# Fitting a nanobody to a helical face of an Fe-S metabolism protein

The chemical problem here is that acidic and greasy side chains sit side by side. A binder has to cover exposed hydrocarbon and aromatic rings without stripping water from carboxylates and leaving them unpartnered. The target is an Fe-S metabolism associated domain-containing protein from Alphaproteobacteria, and the binder is a 115-residue nanobody. Every structure, and every gain, loss or tie, is a computational estimate rather than a measurement.

Target sequence: MTDRPAISDLQEELIDDFALFDDWMDRYRYIIQMGDALPALSAEEMVDGNLLKGCQSQVWLLRGRSDEGRVQLRGTSDAAIVRGLVALMLRVYDDQPAQDILDHPPRFIAEIGLDEHLSPTRKNGLASMVSAIMDEARSAL

Starting nanobody: QVQLQESGGGLVQAGGSLRLSCAVSGIAVRKYRLYWYRQAPGKQRELVAIIYLAGVTEYADSAKGRFTISRDNTKNTVYLQMDNLKPEDTAVYYCNARKRDTEYWGQGTQVTVSS

Backbone model:
């Protein structure tokens, strides 16, 4: 049995952490720190074939499957804030059953206020990340 | 009953290292923000390090680059790795777990750094 927490728990953890911050500067700092903790990708992984379409910043998203059919995600970006957004998504969805991903859209985004504070370009990039993750989950069924 | 039990303190020479452990029972560390504080004789208790629910860490200026907070959710334990210790790090170190309205403290472990 995997020790990976459920998607709903992972979203609640993020919501609870962000509830501590009154100031968007502190929230952005938290997001950037999450991105800084992402495992580095190799030069062989940071190729055009792994670039996510529809993002102004360069976002690499590697998508795979475990032997048990869990969706496995790795990623990074050349921009600190966007790399943090990648880290948020991976925190919630990496190594999760495909059906669970499809059943649990990223409600935390609205709960922590990201959709009201991100620029339109960053919102579009985030939506592209969500779409790519959901597409991978659908293809894994 | 919730218990936070620190260990790993002791006497160490300046430049040395110690790893503090905080064994937790009665709550799951993964559901709490986890802190290390310290208190030197005659001084106020001060924050050393935080690990947030999602794993983000923050450090007091005095600890940055030398100390590392971590947790092991399987062992239900919080750690503080302390490297390049200085005499001014001498204090009782406390672990602390917080959630909204709930706060738990350990009893503390003494760290003494000799010249």

Numbering runs sequentially along each chain, not by an antibody scheme. Each mutant is made from, and compared with, the best design so far, which I call the working design.

## The CDR2 loop

The first mutant combines Y52E and T57I. Binder Y52 rests against target D17, L20, F21 and Y30, while T57 only grazes target Q33. The pair probably leaves the binder holding the target far less tightly. No reliable bound structure emerges. Putting a carboxylate beside an aspartate and hydrophobic side chains is a likely cause, though T57I may contribute.

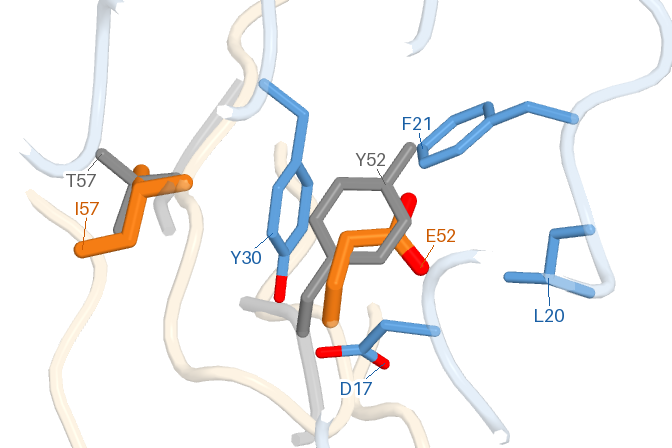
Y52E and T57I laid onto the earlier pose near target D17, L20, F21 and Y30, with old side chains gray, new ones orange and target residues blue. In every panel, a dashed line is a polar contact in that particular model; a bond that most other predictions lack is treated as absent in the text.

Next come A54L and E58R. Binder A54 hydrogen-bonds through its backbone to target D17, and E58 brushes target Q33. Predicted association is heavily disfavored relative to the working design. Without a dependable pose, I can't separate added bulk at 54 from charge reversal at 58.

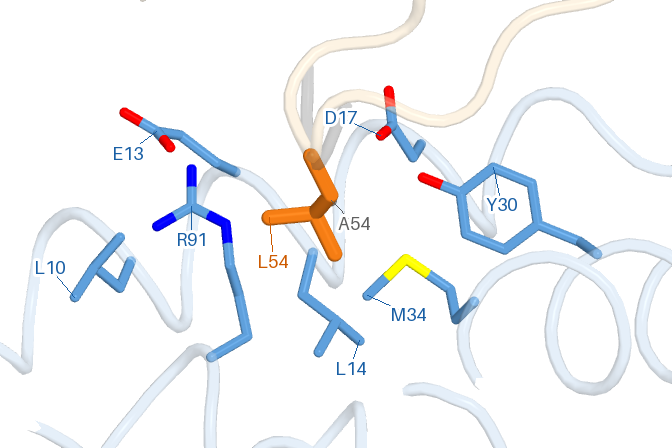
A54L among target E13, L14, D17, Y30, M34 and R91.

L53Y and A54E change two neighbors whose backbones bond to target D17. Binder L53 also lies against target E13, D16 and D17, and its backbone bonds to target R91. This mutant is predicted to associate much less readily. Its placement is uncertain, but a larger ring and another acid could both be awkward on this acidic stretch.

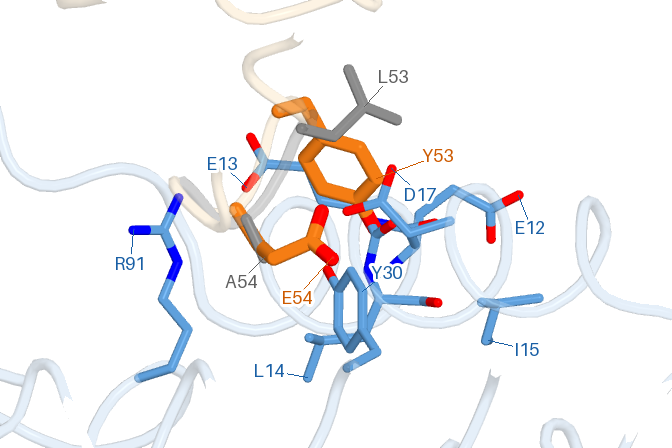
L53Y and A54E laid onto the earlier pose, near target E13, L14, D17, Y30 and R91.

Y52F with E58M removes the hydroxyl from the ring that meets target D17, L20, F21 and Y30, and replaces the glutamate skirting target Q33. The modelled bond with the target is stronger, so this becomes the working design. F52 keeps the tyrosine's partners and M58 settles against target R29 and Y30, although binder R33 leaves target L20. Extra nonpolar packing and one less polar group to bury could explain the gain; neither mutation is isolated.

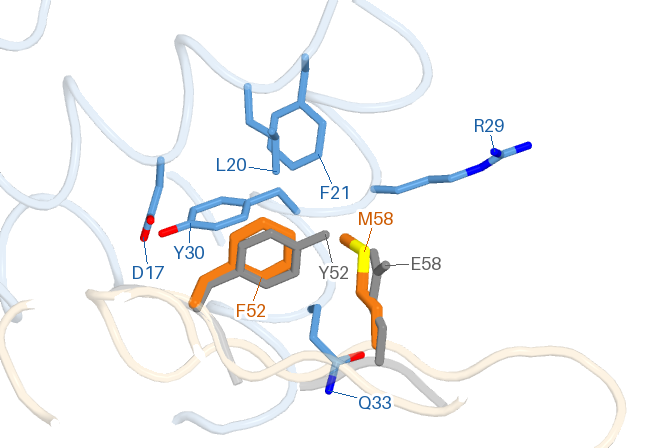
Y52F and E58M with target D17, L20, F21, R29, Y30 and Q33.

F52Y plus A54Y restores that hydroxyl and puts a ring on the alanine whose backbone bonds to target D17. These mutations probably loosen binding a great deal. No credible pose is found. Tyrosine at 52 was accommodated in the starting design, so I suspect crowding at 54 more.

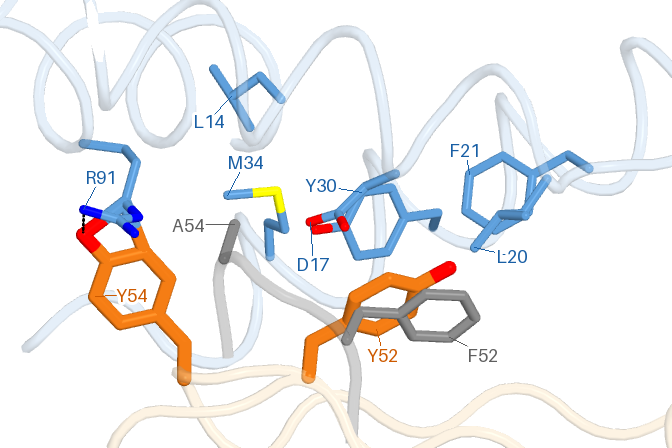
F52Y and A54Y with target L14, D17, L20, F21, Y30, M34 and R91.

## CDR1 and the neighboring CDR2 contacts

Y35I and A54V pair a binder tyrosine that has no steady target contact with the same D17-bonded alanine. Computed association is on par with the working design, which stays unchanged. I35 makes no lasting contact either, while V54 nestles against target Y30, M34 and R91. Binder R33, T57 and M58 gain contacts, but L53 loses its hold on target D16 and D17. Gains and losses seem to cancel, suggesting some room for a small branched residue at 54.

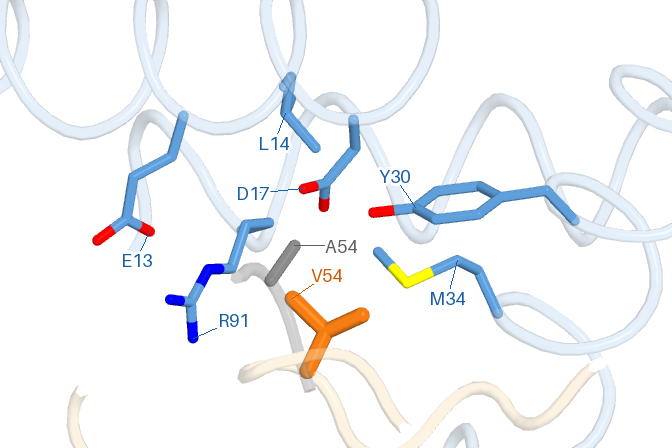
A54V among target E13, L14, D17, Y30, M34 and R91.

Now take F52G and V56R. Binder F52 covers target D17, L20, F21 and Y30, and V56 sits on target Y30 and M34. The mutant is expected to associate far less readily, and no trustworthy complex is obtained. Deleting the ring presumably leaves a hole, while arginine brings a long, charged side chain to a nonpolar spot.

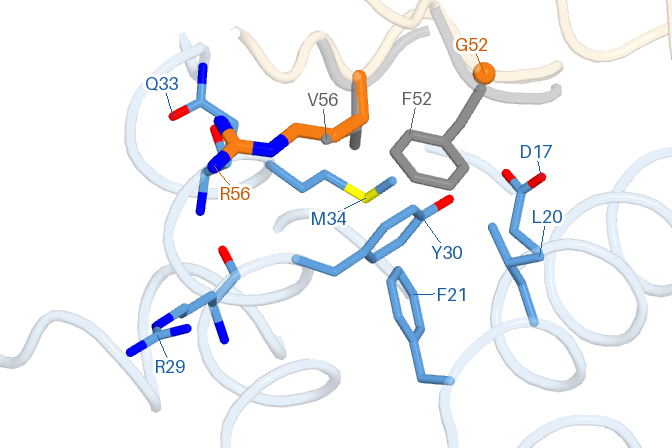
F52G and V56R laid onto the earlier pose, with target D17, L20, F21, Y30, Q33 and M34.

R33I comes with D101E. In the working design, binder R33 hydrogen-bonds to the backbone of target D16, and D101 has no stable partner on the target. The predicted bond is stronger, and both mutations are carried forward. I33 lies against target L20, while E101 remains unengaged. Binder A54 now touches target R91, T57 gains hydrogen bonds to target Q33, and binder R71 no longer sits close to the like-charged R91, though L53 slips off target D16. Isoleucine against leucine is an appealing explanation, but D101E could act indirectly.

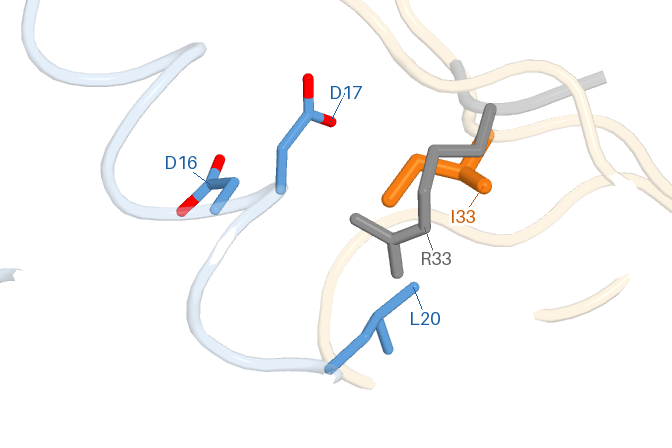
R33I beside target D16, D17 and L20.

Y35D and V56E introduce acids where binder Y35 skims target L20 and V56 leans on target Y30, Q33 and M34. They probably leave the binder attached much less tightly. D35 finds no steady partner. E56 keeps the valine's neighbors and hydrogen-bonds to Q33, while binder T57 loses a bond to that residue and L53 regains target D16. The likely costs are a partly buried carboxylate and more negative charge facing an acidic site, which a new hydrogen bond need not repay.

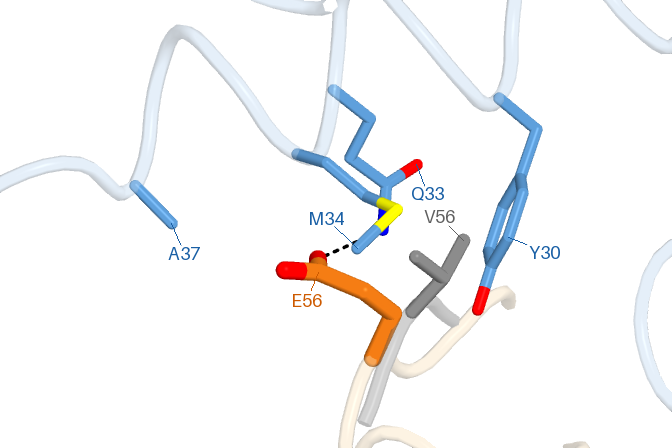
V56E with target Y30, Q33, M34 and A37.

## CDR3 and the acidic edge

K99R is a single mutation, at a binder lysine that makes no consistent target contact. Association is favored in the model, and this becomes the working design. R99 forms a salt bridge with target D16, and binder R100, which bridges to D16 from the start, now also packs against it. The charge is unchanged, so arginine's reach and broad hydrogen-bonding group probably make the difference.

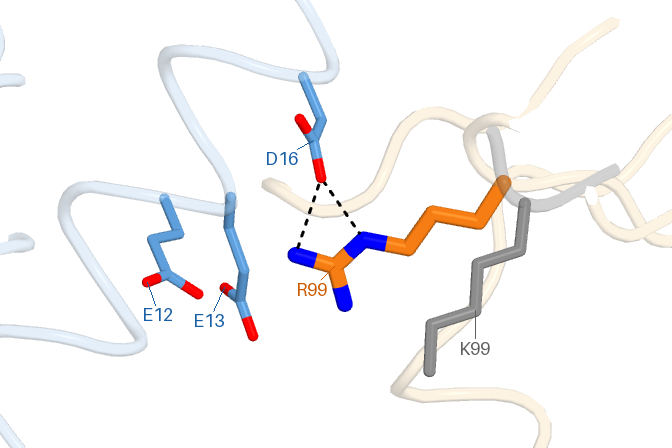
K99R near target E12, E13 and D16.

F52M with L53G alters the ring over target D17, L20, F21 and Y30 and the leucine against target E13 and D17. This mutant is predicted to associate much less readily. M52 touches the same residues, but G53 retains only the backbone bond to D17, and binder T57 loses its backbone bond to target Q33. Lost packing and a floppier loop are plausible causes, and methionine may fill the space less well than a flat ring.

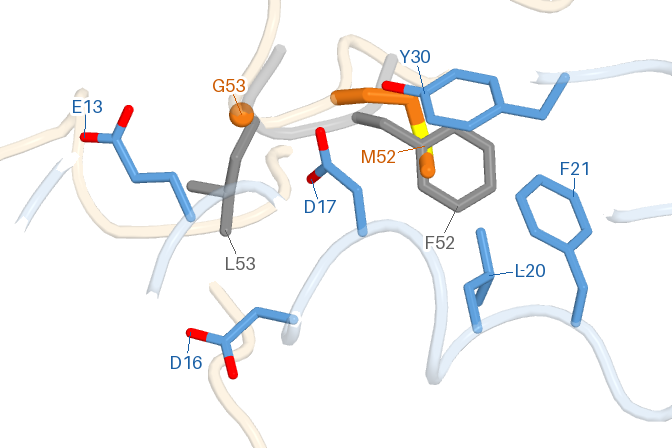
F52M and L53G with target E13, D16, D17, L20, F21 and Y30.

M58Q and R99K replace a methionine lying on target F21, R29 and Y30 and the arginine paired with target D16. The computed bond is weaker than in the working design. Q58 trades that packing for a hydrogen bond to target Q33, and K99 disengages. Packing also disappears between binder A54 and target M34, and between binder R100 and D16. Undoing K99R may be enough to explain the drop, so glutamine's share is unclear.

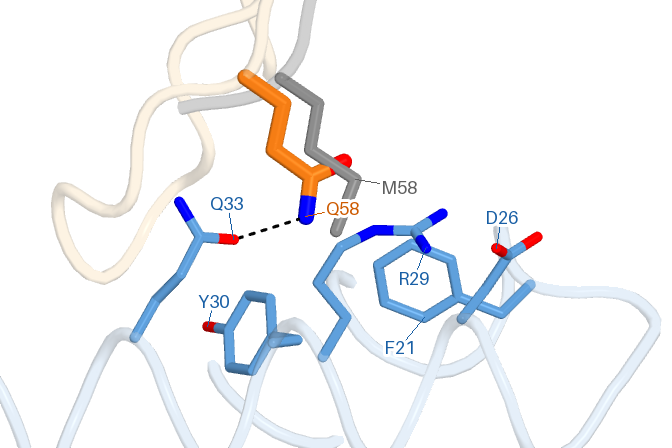
M58Q near target F21, D26, R29, Y30 and Q33.

I33N and R100N put asparagine in place of the binder's contact with target L20 and one of its salt bridges to target D16. Binding is probably far looser. No convincing pose remains, but a short, neutral amide would seem a poor substitute for either a hydrophobic contact or an ion pair.

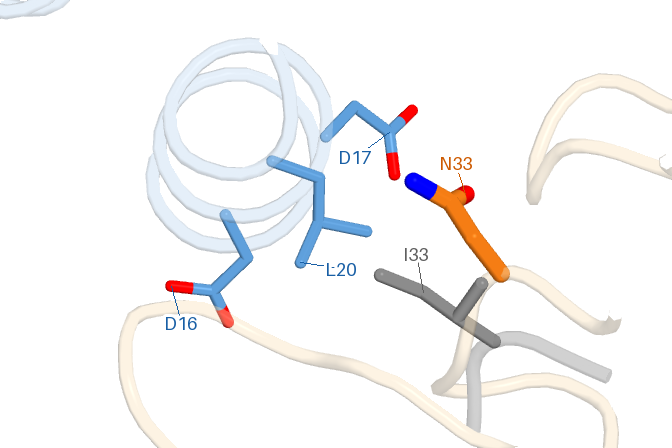
I33N beside target D16, D17 and L20.

## CDR2 around target D17

Consider L53H with T57L. Binder L53 lies on target E13 and D17 with a backbone bond to D17, and the T57 backbone bonds to target Q33. Predicted association is disfavored relative to the working design. Both backbone bonds survive, and H53 adds hydrogen bonds to target D17 and R91. However, binder M58 leaves target Y30 and R99 loses its salt bridge to target D16. The local gains may come at the expense of the wider fit.

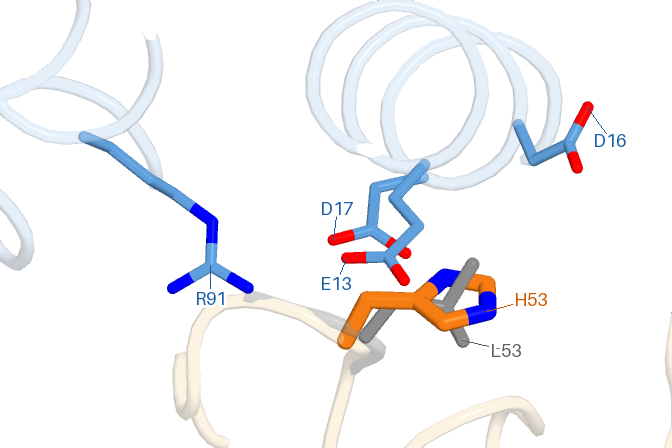
L53H with target E13, D16, D17 and R91.

F52Y and L53I are conservative swaps at the ring on target D17, L20, F21 and Y30 and the leucine on target E13 and D17. The mutant is expected to associate less readily. I53 keeps the leucine's contacts, but Y52 loses L20. Binder A54, M58 and R100 also stop packing against target M34, F21 and D16, respectively. Either the hydroxyl or the altered branching could be nudging the loop out of place.

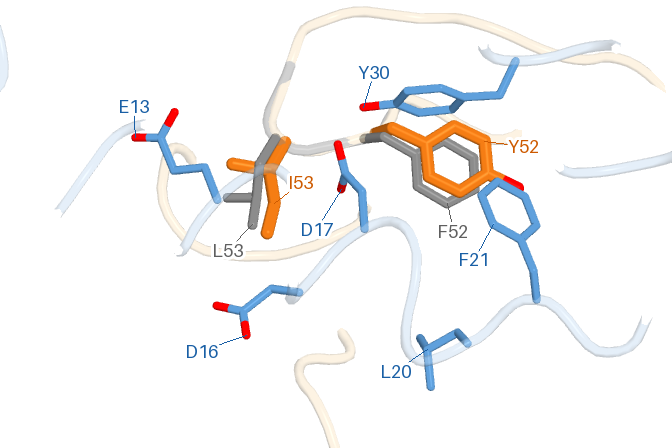
F52Y and L53I with target E13, D16, D17, L20, F21 and Y30.

F52Y with A54L changes that same ring and an alanine that touches target M34 and R91 and bonds through its backbone to target D17. The modelled bond is weaker. Y52 keeps the ring's partners, and L54 adds packing on target E13 and L14 and a backbone bond to R91. Leucine can therefore be accommodated here, and the contacts don't explain the loss. Burying the hydroxyl or straining the loop are possibilities.

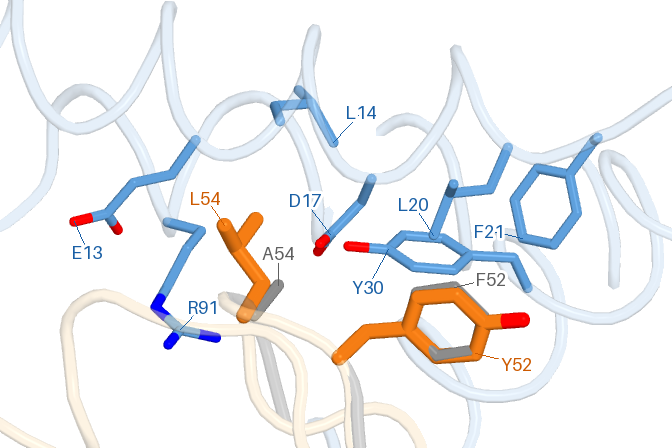
F52Y and A54L with target E13, L14, D17, L20, F21, Y30 and R91.

## The whole interface

The best design overall is the working design established by K99R, carrying R33I, Y52F, E58M, K99R and D101E. It is predicted to bind far better than the start, with a confidently modelled interface.

Final nanobody: QVQLQESGGGLVQAGGSLRLSCAVSGIAVRKYILYWYRQAPGKQRELVAIIFLAGVTMYADSAKGRFTISRDNTKNTVYLQMDNLKPEDTAVYYCNARRRETEYWGQGTQVTVSS

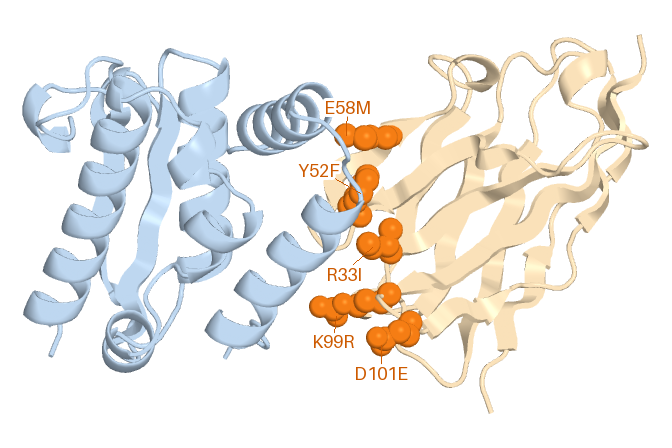
The final complex, with the target pale blue, the binder pale orange and side chains that differ from the start as orange spheres.

The predictions favor a hydrophobic center built on CDR2. Binder position 52 suits an aromatic ring, preferably phenylalanine, over target L20, F21 and Y30. Around it, nonpolar I33 meets target L20, V56 covers target Y30 and M34, and M58 reaches target F21, R29 and Y30. Leucine at 53 and a small residue at 54, alanine or possibly valine, accompany the backbone bonds to target D17, while the T57 backbone holds target Q33.

At the edge, the predictions favor arginines at binder 99 and 100 facing target D16. Arginine over lysine at 99 is the only preference established by a single mutation; the others are inferred from pairs. They argue against acids at 52, 54 or 56, charge of either sign at 56, glycine at 52 or 53, large residues at 54, and giving up existing packing or salt bridges for extra hydrogen bonds.